Student: The target is the PucR C-terminal helix-turn-helix domain-containing protein from Actinomycetes: MALVRHREGGIAGLVAPAEADAHARELLGPLGGSAPLTETLRTWLSLHGSWDRTAAALSVHRNTVRQRITRCATLLDADLDDPDVRMELWFALGRTDPPG

The starting antibody Fv, with each chain numbered sequentially, is: VH: DVQLQESGPSLVKPSQTLSLTCSVTGDVGFPQSWSWIRKFPGNRLEYMGYVTYSGKTEYNPSLKSRISITRDTSKNQYYLDLNSVTTEDTATYYCANKYGSYWGQGTLVTVSA VL: DIVLTQSPATLSVTPGNSVSLSCRASQSVGLILHWYQQKSHESPRLLIKAADYRMSGIPSRFSGSGSGTDFTLSINSVETEDFGMYFCQQQDSFPYTFGGGTKLEIK

In silico complex, binder last:
């Protein structure tokens, strides 16, 4: 029985899964596994940084979204208006399980 | 290890341009915004401004007409230009990432005739 | 600009005792308030960010609390290496600003 190695397609297939998972955990660690922060960040990124659409999707006030996103940026040491930063976070968020 | 090192002149004459370089070594991993901060005699700290990884800048309004922060990402270097200096610009100048996790050791710049 | 007022300006303490340092903002900064330590001839060292997040490598005797306009840095059982300057910084509203500092010195 030969050992079979599998690679995912796309960019995920170019990165070793264990290294990608470890990187995501290190990058997102400062959020402390906070479900509100992580869910808000993921939703906000998916909606292209829209405050109103994110607030609607999460059923919270837009000021709550702003406070959570500002706290995420600060904890992560990340300028969330930078498209390169958004790309790195989106990839990392795709490696993590739902809030723990 | 991530290390930041400021370099440039320690003495600048009034009305000249103060130019400093921040050299960053080591793996920062995550794209960073880089800032310049100065500490005046008497322990007052001032956040001068920053440049994002993509090249956008924010400058303290008190310095807006005199300050320029630029970058060369291929060299991992970040530059401060402060025009038309006076003796009131005498300070220790630091580079740091925007949120302050990494700092250079600082360089004292004296503005004197 | 948001003004940060730190008190006291100087705090004399015997090692082993606990202290609290205050930072008050002229308007709300939410939770976006950081604490730095700076010893003579050294760069600032980030201790606490976002009011209460202790940075990796910072001893657990340091803790931060507060929100809005009133913030506290607490040092339980001060050690001799803790003496130096402490600054708060807000990053809620640009330009980001620092407090004037509290000097922690041996009594």
């Amino acid at each position: 029985m030969a050992l079979v190695r599998h690679r995912e397609g796309g960019i995920a297939g170019l990165v070793a899964p264990a290294e990608a998972d470890a990187h995501a955990r290190e990058l997102l660690g400062p959020l402390g596994g906070s479900a509100p922060l992580t869910e808000t960040l993921r939703t906000w990124l998916s909606l292209h940084g829209s405050w109103d659409r994110t607030a609607a999707a999460l059923s919270v006030h837009r000021n709550t979204v702003r406070q959570r996103i500002t706290r995420c940026a600060t904890l992560l040491d990340a300028d969330l208006d930078d498209p390169d930063v958004r790309m790195e976070l989106w990839f990392a968020l795709g490696r993590t399980d739902p809030p723990g | 290890d991530v290390q930041l090192q400021e370099s440039g002149p320690s003495l600048v004459k009034p009305s000249q341009t103060l130019s400093l370089t921040c050299s960053v070594t080591g793996d920062v991993g995550f794209p960073q915004s880089w800032s310049w901060i100065r500490k005046f005699p008497g322990n007052r700290l001032e956040y001068m401004g920053y440049v994002t990884y993509s090249g956008k800048t924010e400058y303290n309004p008190s310095l807006k007409s005199r300050i320029s922060i630029t970058r060369d990402t291929s060299k991992n270097q970040y530059y401060l230009d402060l025009n038309s200096v006076t003796t009131e610009d005498t300070a220790t100048y630091y580079c740091a990432n925007k949120y302050g996790s990494y700092w250079g050791q600082g360089t004292l710049v004296t503005v004197s005739a | 600009d948001i003004v940060l007022t730190q008190s006291p300006a100087t705090l004399s303490v015997t090692p082993g005792n606990s202290v609290s340092l205050s930072c008050r903002a002229s308007q709300s900064v939410g939770l976006i308030l950081h604490w730095y330590q700076q010893k003579s001839h050294e760069s600032p060292r980030l201790l606490i960010k976002a009011a209460d997040y202790r940075m990796s490598g910072i001893p657990s005797r340091f803790s931060g609390s507060g929100s809005g306009t009133d913030f506290t840095l607490s040092i339980n059982s001060v050690e001799t290496e803790d003496f130096g300057m402490y600054f708060c910084q807000q990053q809620d509203s640009f330009p980001y600003t620092f407090g004037g500092g509290t000097k922690l010195e041996i009594k």

Tutor: All structures and binding effects here come from computation, not measurement.

Student: Is predicted binding stronger or weaker with heavy Pro31Ile?

Tutor: Stronger. In CDR-H1, proline lies against target Asp84, Val85 and Glu88, whereas isoleucine only grazes Asp77. Heavy Tyr53 trades a backbone hydrogen bond to target Asp82 for one to Asp79. Isoleucine's own contacts don't explain the gain; removing rigid proline may let the loops settle differently. This becomes the parent sequence.

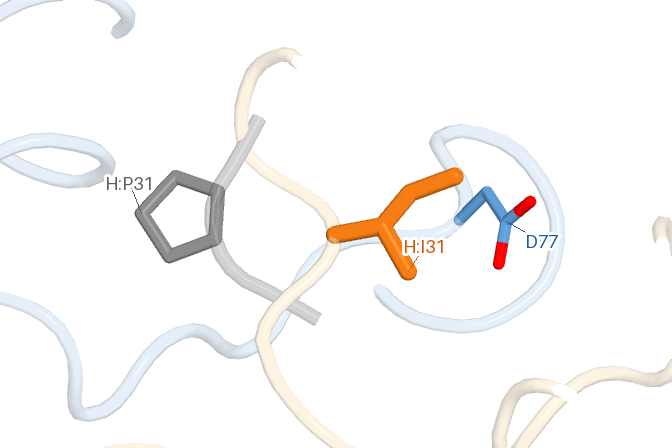
Heavy Pro31Ile near target Asp77, with the old binder overlaid on the new pose: old side chain gray, new orange, target residues blue. Dashes in these pictures mark polar contacts in a single prediction; the discussion ignores those that don't recur across predictions.

Student: Do heavy Gln32Lys and Tyr53Lys with light Ile32Gln weaken or strengthen modelled binding?

Tutor: They strengthen it. Heavy Lys32 packs against target Asp79, Asp82 and Val85, where glutamine made little contact. Heavy Lys53, in CDR-H2, swaps tyrosine's contacts for a salt bridge to target Asp84. Light Gln32, in CDR-L1, keeps target Thr70, loses Arg71 and hydrogen-bonds to Thr74. Positive charge plausibly suits the acidic patch, though no replacement can be credited alone. All three carry forward.

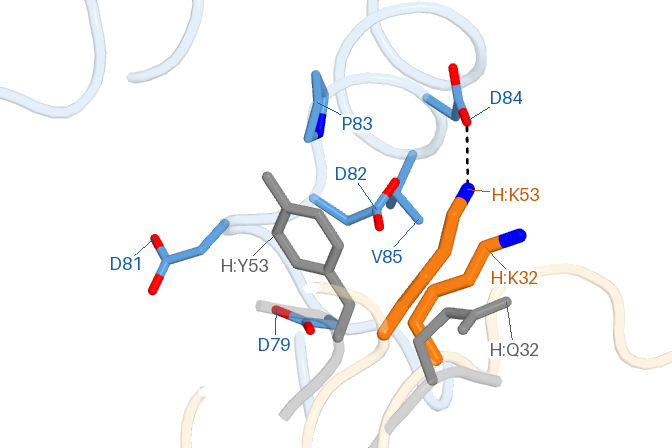
Heavy Tyr53Lys and Gln32Lys beside target Asp79, Asp82, Asp84 and Val85.

Student: Is the mutant with heavy Phe30Leu, Ser33Asp, Lys53Tyr and Ser101Thr predicted to bind more tightly or loosely than the parent sequence?

Tutor: More tightly, so it takes over. Heavy Leu30 retains only target Val85 and Glu88 from phenylalanine's wider footprint, and heavy Thr101 preserves serine's hydrogen bond to Asp77. Restored heavy Tyr53 covers target Asp79 and Asp81 through Pro83, hydrogen-bonding to Asp81's backbone. Heavy Lys32 now forms salt bridges to target Asp82 and Asp84. These gains may outweigh heavy Asp33 replacing a hydrogen bond to target Asp79 with a like-charge contact.

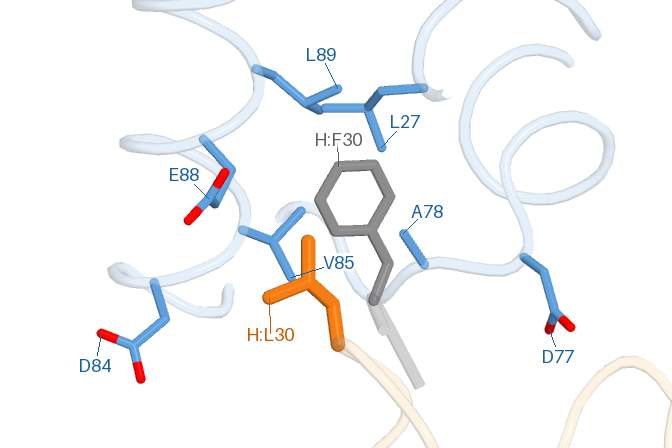
Heavy Phe30Leu among target Leu27, Ala78, Val85, Glu88 and Leu89.

Student: What's the likely effect of heavy Asp33Thr, Thr52Ser and Asn97Arg with light Tyr53Lys?

Tutor: Likely a large loss in binding. The heavy replacements remove a repulsion, add a hydrogen bond to target Asp82 and turn the bond to Asp77 into a salt bridge. But light position 53, in CDR-L2, abandons target Pro30 and Leu75 and puts positive charge near Arg71. That may outweigh the gains, and the pose also shifts.

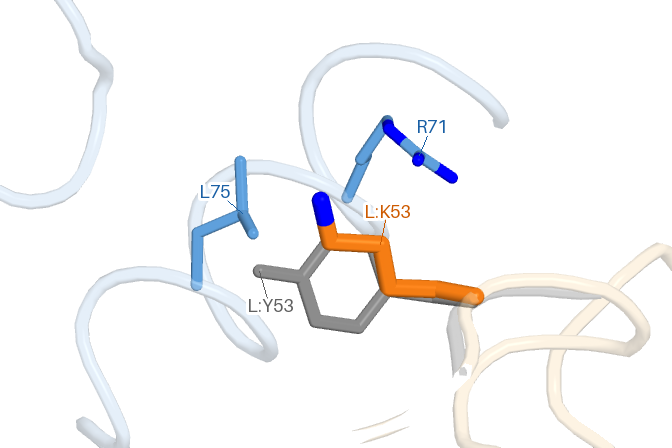
Light Tyr53Lys near target Arg71 and Leu75, with the old binder overlaid on the new pose.

Student: Stronger or weaker in the prediction for heavy Tyr99Ser?

Tutor: Weaker. This CDR-H3 tyrosine rests on target Ala73, Thr74 and Asp77; serine offers just a hydrogen bond to Asp77. The ring's broad coverage appears to be worth more.

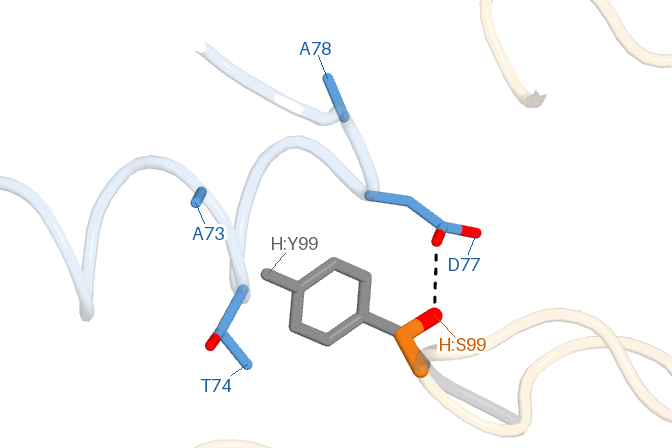
Heavy Tyr99Ser beside target Ala73, Thr74 and Asp77.

Student: Should heavy Leu30Trp and Asp33Leu with light Ala50Tyr weaken or strengthen binding?

Tutor: They are predicted to weaken it sharply, and no reliable pose emerges. Added bulk might crowd heavy Leu30's site at target Val85 and Glu88, or disturb light Ala50's backbone hydrogen bond to Arg71, but the cause is unresolved.

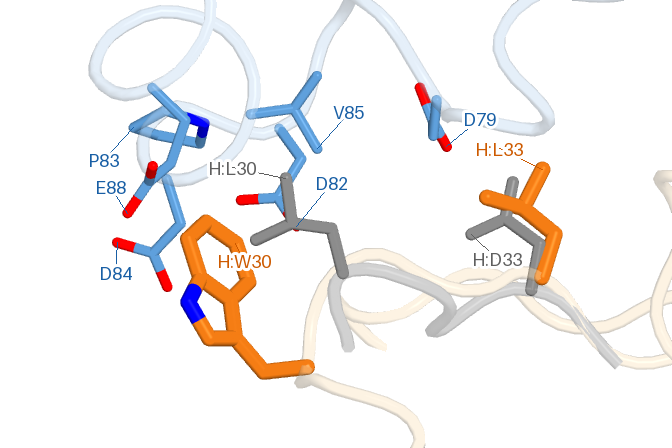
Heavy Leu30Trp and Asp33Leu overlaid on the parent sequence's pose, near target Asp79, Val85 and Glu88.

Student: Is heavy Ile31Pro a tighter or looser binder in the model?

Tutor: Much looser. Proline contacts target Val85 instead of Asp77, while neighboring heavy Lys32 turns toward Asp77 and loses both salt bridges. This suggests that position 31 matters through the loop's shape.

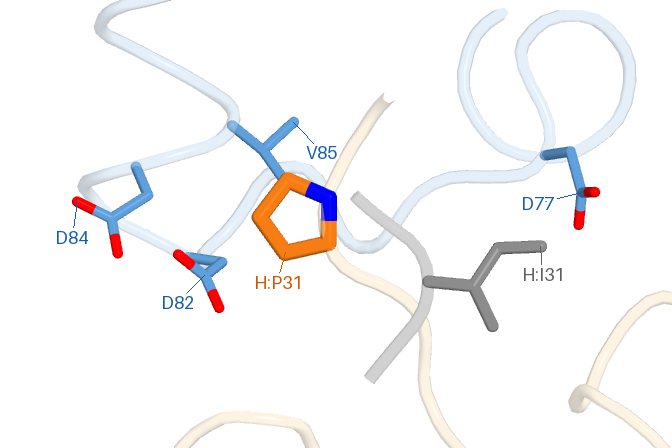
Heavy Ile31Pro with target Asp77, Asp82, Asp84 and Val85.

Student: What do you expect from heavy Leu30Ile, Tyr53Trp and Tyr99Leu with light Tyr53Arg?

Tutor: A large predicted loss. Heavy Ile30 adds target Ala78, but heavy Trp53 keeps tyrosine's packing without its hydrogen bond, and heavy Leu99 loses Ala73 and Thr74. Light Arg53 hydrogen-bonds to target Pro30's backbone yet brings like charge near Arg71. Several small costs may add up.

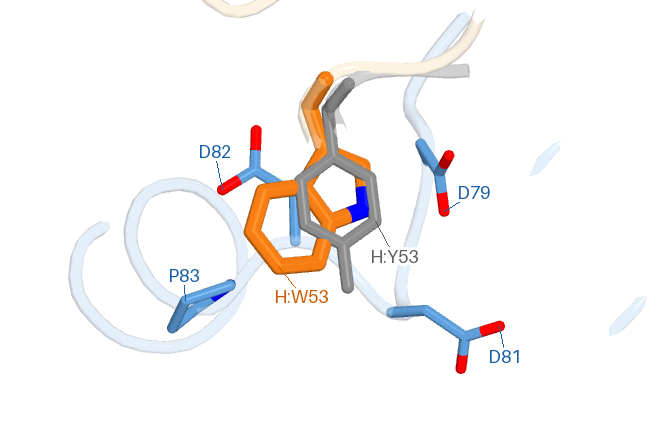
Heavy Tyr53Trp against target Asp79, Asp81, Asp82 and Pro83.

Student: Is computed binding stronger or weaker with heavy Lys32Arg, Tyr53Ile, Asn97Glu and Tyr99Lys?

Tutor: Far weaker, with no trustworthy pose to inspect. Two contacting rings disappear, and glutamate could repel target Asp77, to which heavy Asn97 hydrogen-bonds. Arginine's own effect remains unknown.

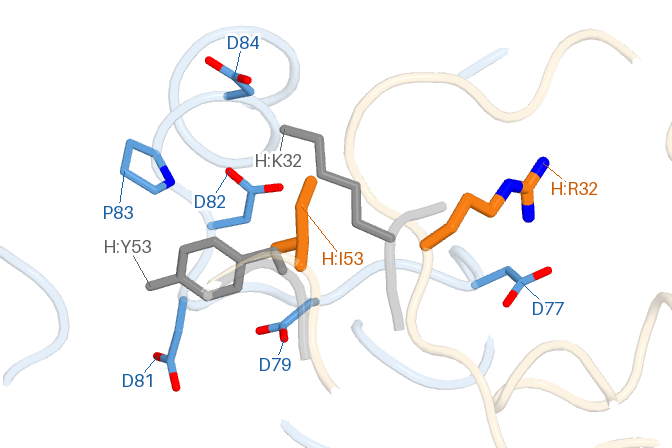
Heavy Tyr53Ile and Lys32Arg overlaid on the parent sequence's pose, near target Asp79, Asp82 and Asp84.

Student: Do heavy Ile31Ser and Lys32Ala with light Gln32Ile and Asp52Asn weaken or strengthen predicted binding?

Tutor: They weaken it greatly. Heavy Ser31 gains hydrogen bonds to target Asp77, but alanine cannot make lysine's salt bridges. Light Ile32 loses the bond to target Thr74, and light Asn52 reduces the Arg71 salt bridge to a hydrogen bond. Neutralizing charge pairs on both chains probably hurts.

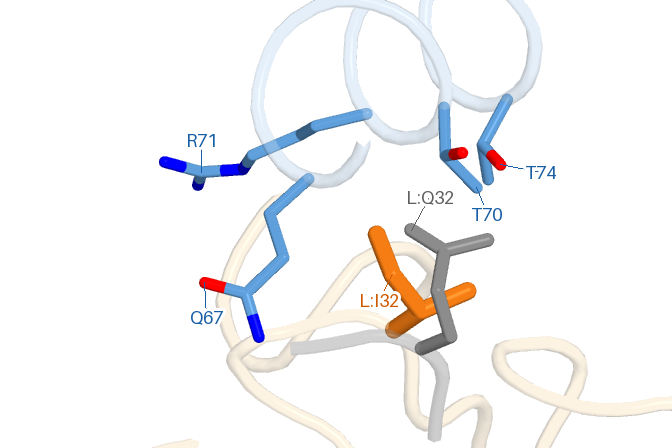
Light Gln32Ile beside target Thr70, Arg71 and Thr74.

Student: Tighter or looser for heavy Leu30Val and Ile31Leu with light Ala50Pro?

Tutor: Much looser in the prediction, and the pose changes. Heavy Val30 makes no lasting contact, while heavy Leu31 moves from target Asp77 to Leu27 and Glu88. Light Pro50 loses the backbone hydrogen bond to target Arg71, perhaps because proline lacks an amide hydrogen.

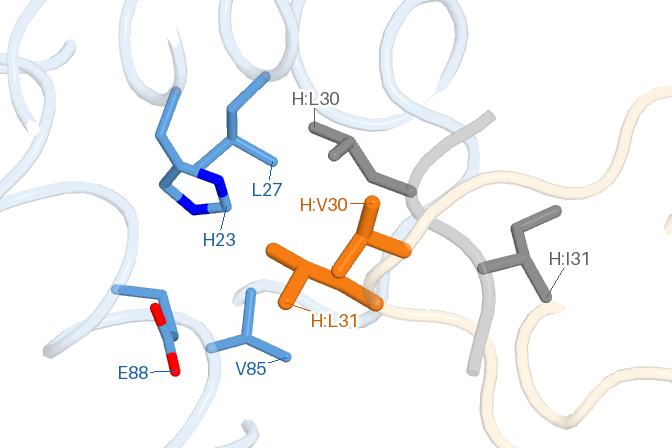
Heavy Ile31Leu and Leu30Val near target Leu27, Val85 and Glu88, with the old binder overlaid on the new pose.

Student: What's the likely effect of heavy Ile31Tyr and Asn97His with light Lys49Leu?

Tutor: Likely a large loss, and the pose is uncertain. Light Lys49, a framework residue, hydrogen-bonds to the backbone of target Thr74 and Leu75, which leucine's side chain cannot do. Both heavy replacements also put rings where smaller residues meet target Asp77. Either could contribute.

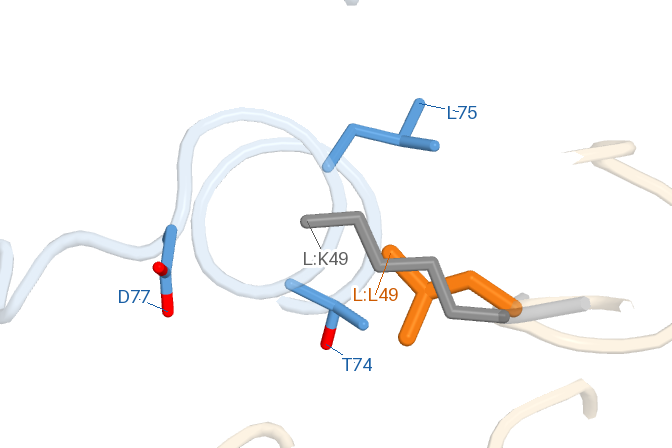
Light Lys49Leu with target Thr74, Leu75 and Asp77.

Student: Is modelled binding stronger or weaker with heavy Thr52Pro and Tyr53Glu plus light Asp52Phe?

Tutor: Far weaker. Heavy position 52 only brushes target Asp79 either way, but heavy Glu53 trades tyrosine's packing for like charge near Asp82, and heavy Lys32 loses its salt bridges. Light Phe52 touches target Arg71 without pairing with its charge. Poorer charge matching is a plausible cause.

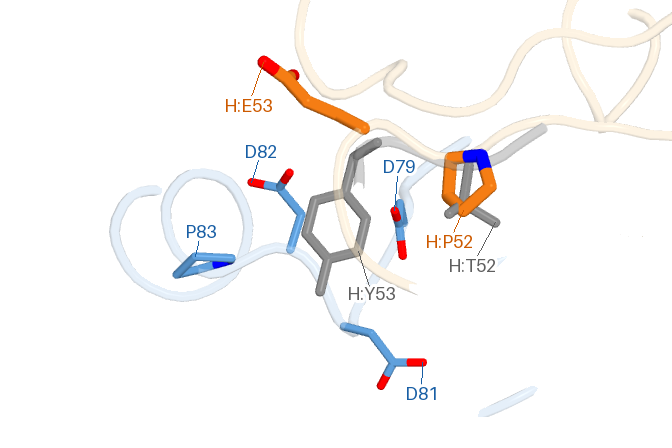
Heavy Tyr53Glu and Thr52Pro near target Asp79, Asp81, Asp82 and Pro83.

Student: Do heavy Leu30Phe, Ile31Pro and Asp33Ser with light Gln32Ile weaken or strengthen binding?

Tutor: They weaken it in the model. Heavy Phe30 regains target Leu27, Ala78 and Leu89, but light Ile32 loses its predecessor's bond to Thr74. With heavy Pro31, heavy Lys32 again gives up its salt bridges. The drop is smaller than with proline alone, so the other replacements together seem to compensate partly.

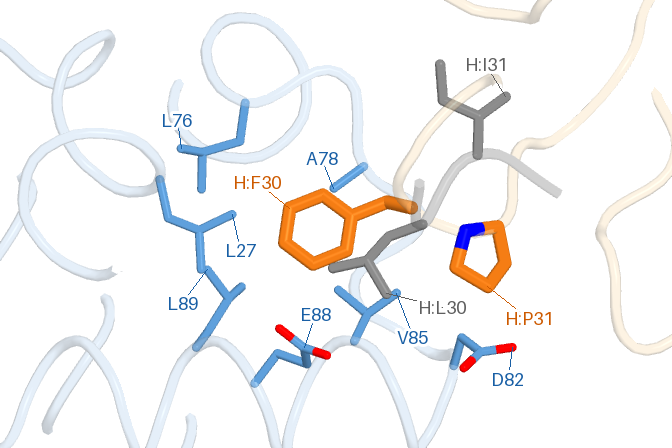
Heavy Leu30Phe and Ile31Pro among target Leu27, Ala78, Val85, Glu88 and Leu89.

Student: Is predicted binding tighter or looser with heavy Leu30Val, Ile31Leu and Asp33Glu plus light Gln32Ile?

Tutor: Much looser. Heavy Val30 trades target Glu88 for Leu27 and Ala78, while heavy Leu31 and Glu33 keep similar contacts. Heavy Lys32's bridge to target Asp84 disappears, as does the hydrogen bond from light position 32 to Thr74. These changes don't fully explain so large a drop.

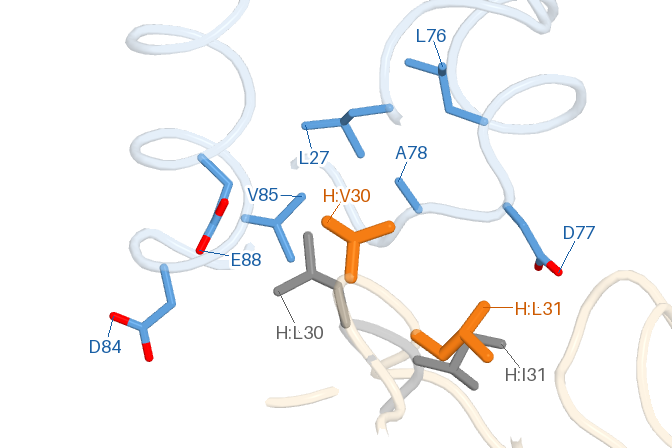
Heavy Leu30Val and Ile31Leu near target Leu27, Asp77, Ala78 and Val85.

Student: What's the likely effect of heavy Tyr53Gly with light Leu31Ile, Ala50Val and Asp52Glu?

Tutor: Likely a loss in binding. Glycine removes the ring covering the target's acidic loop. Light Ile31 still touches target Arg71, but light Val50 swaps its backbone bond there for packing on Thr74 and Leu75. Light Glu52 loses the salt bridge despite keeping its charge, so length may matter too.

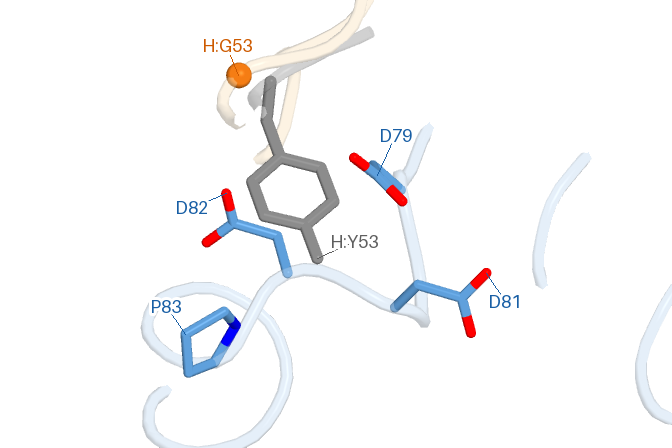
Heavy Tyr53Gly beside target Asp79, Asp81, Asp82 and Pro83.

Student: Which design comes out best overall?

Tutor: The third mutant, predicted to bind far better than the start, with a confidently modelled interface. It carries heavy Phe30Leu, Pro31Ile, Gln32Lys, Ser33Asp and Ser101Thr, plus light Ile32Gln: VH: DVQLQESGPSLVKPSQTLSLTCSVTGDVGLIKDWSWIRKFPGNRLEYMGYVTYSGKTEYNPSLKSRISITRDTSKNQYYLDLNSVTTEDTATYYCANKYGTYWGQGTLVTVSA VL: DIVLTQSPATLSVTPGNSVSLSCRASQSVGLQLHWYQQKSHESPRLLIKAADYRMSGIPSRFSGSGSGTDFTLSINSVETEDFGMYFCQQQDSFPYTFGGGTKLEIK

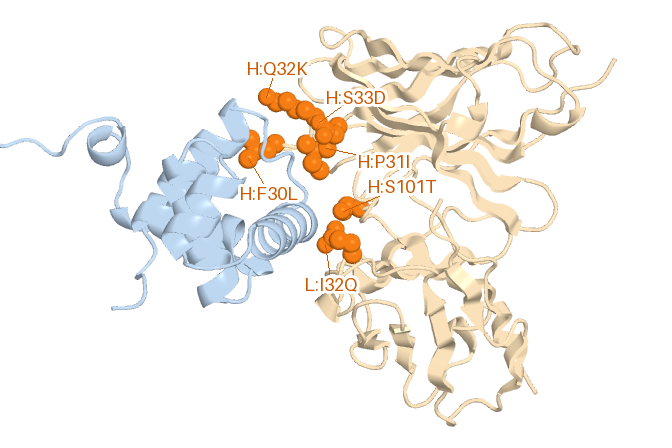
The final complex, target pale blue and binder pale orange, with side chains that differ from the start as orange spheres.

Student: What does this target want from a binder?

Tutor: The predictions favor heavy Lys32 pairing with target Asp82 and Asp84, heavy Tyr53 covering the acidic loop, and heavy Leu30 against Val85 and Glu88. Around target Asp77, they favor heavy Ile31, the ring of heavy Tyr99, and hydrogen bonds from heavy Asn97 and Thr101.

Along the target helix from Thr70 to Leu75, they favor hydrogen bonds from light Gln32, Lys49 and the Ala50 backbone, a short acid at light 52 facing Arg71, and light Tyr53 packing against Pro30 and Leu75.

The clearest things to avoid are proline at heavy 31 and serine in place of heavy Tyr99, each tested alone. More tentatively, because the evidence comes from combined replacements, the predictions disfavor positive charge at light 53, negative charge at heavy 53 or 97, and losing the salt bridges on either chain.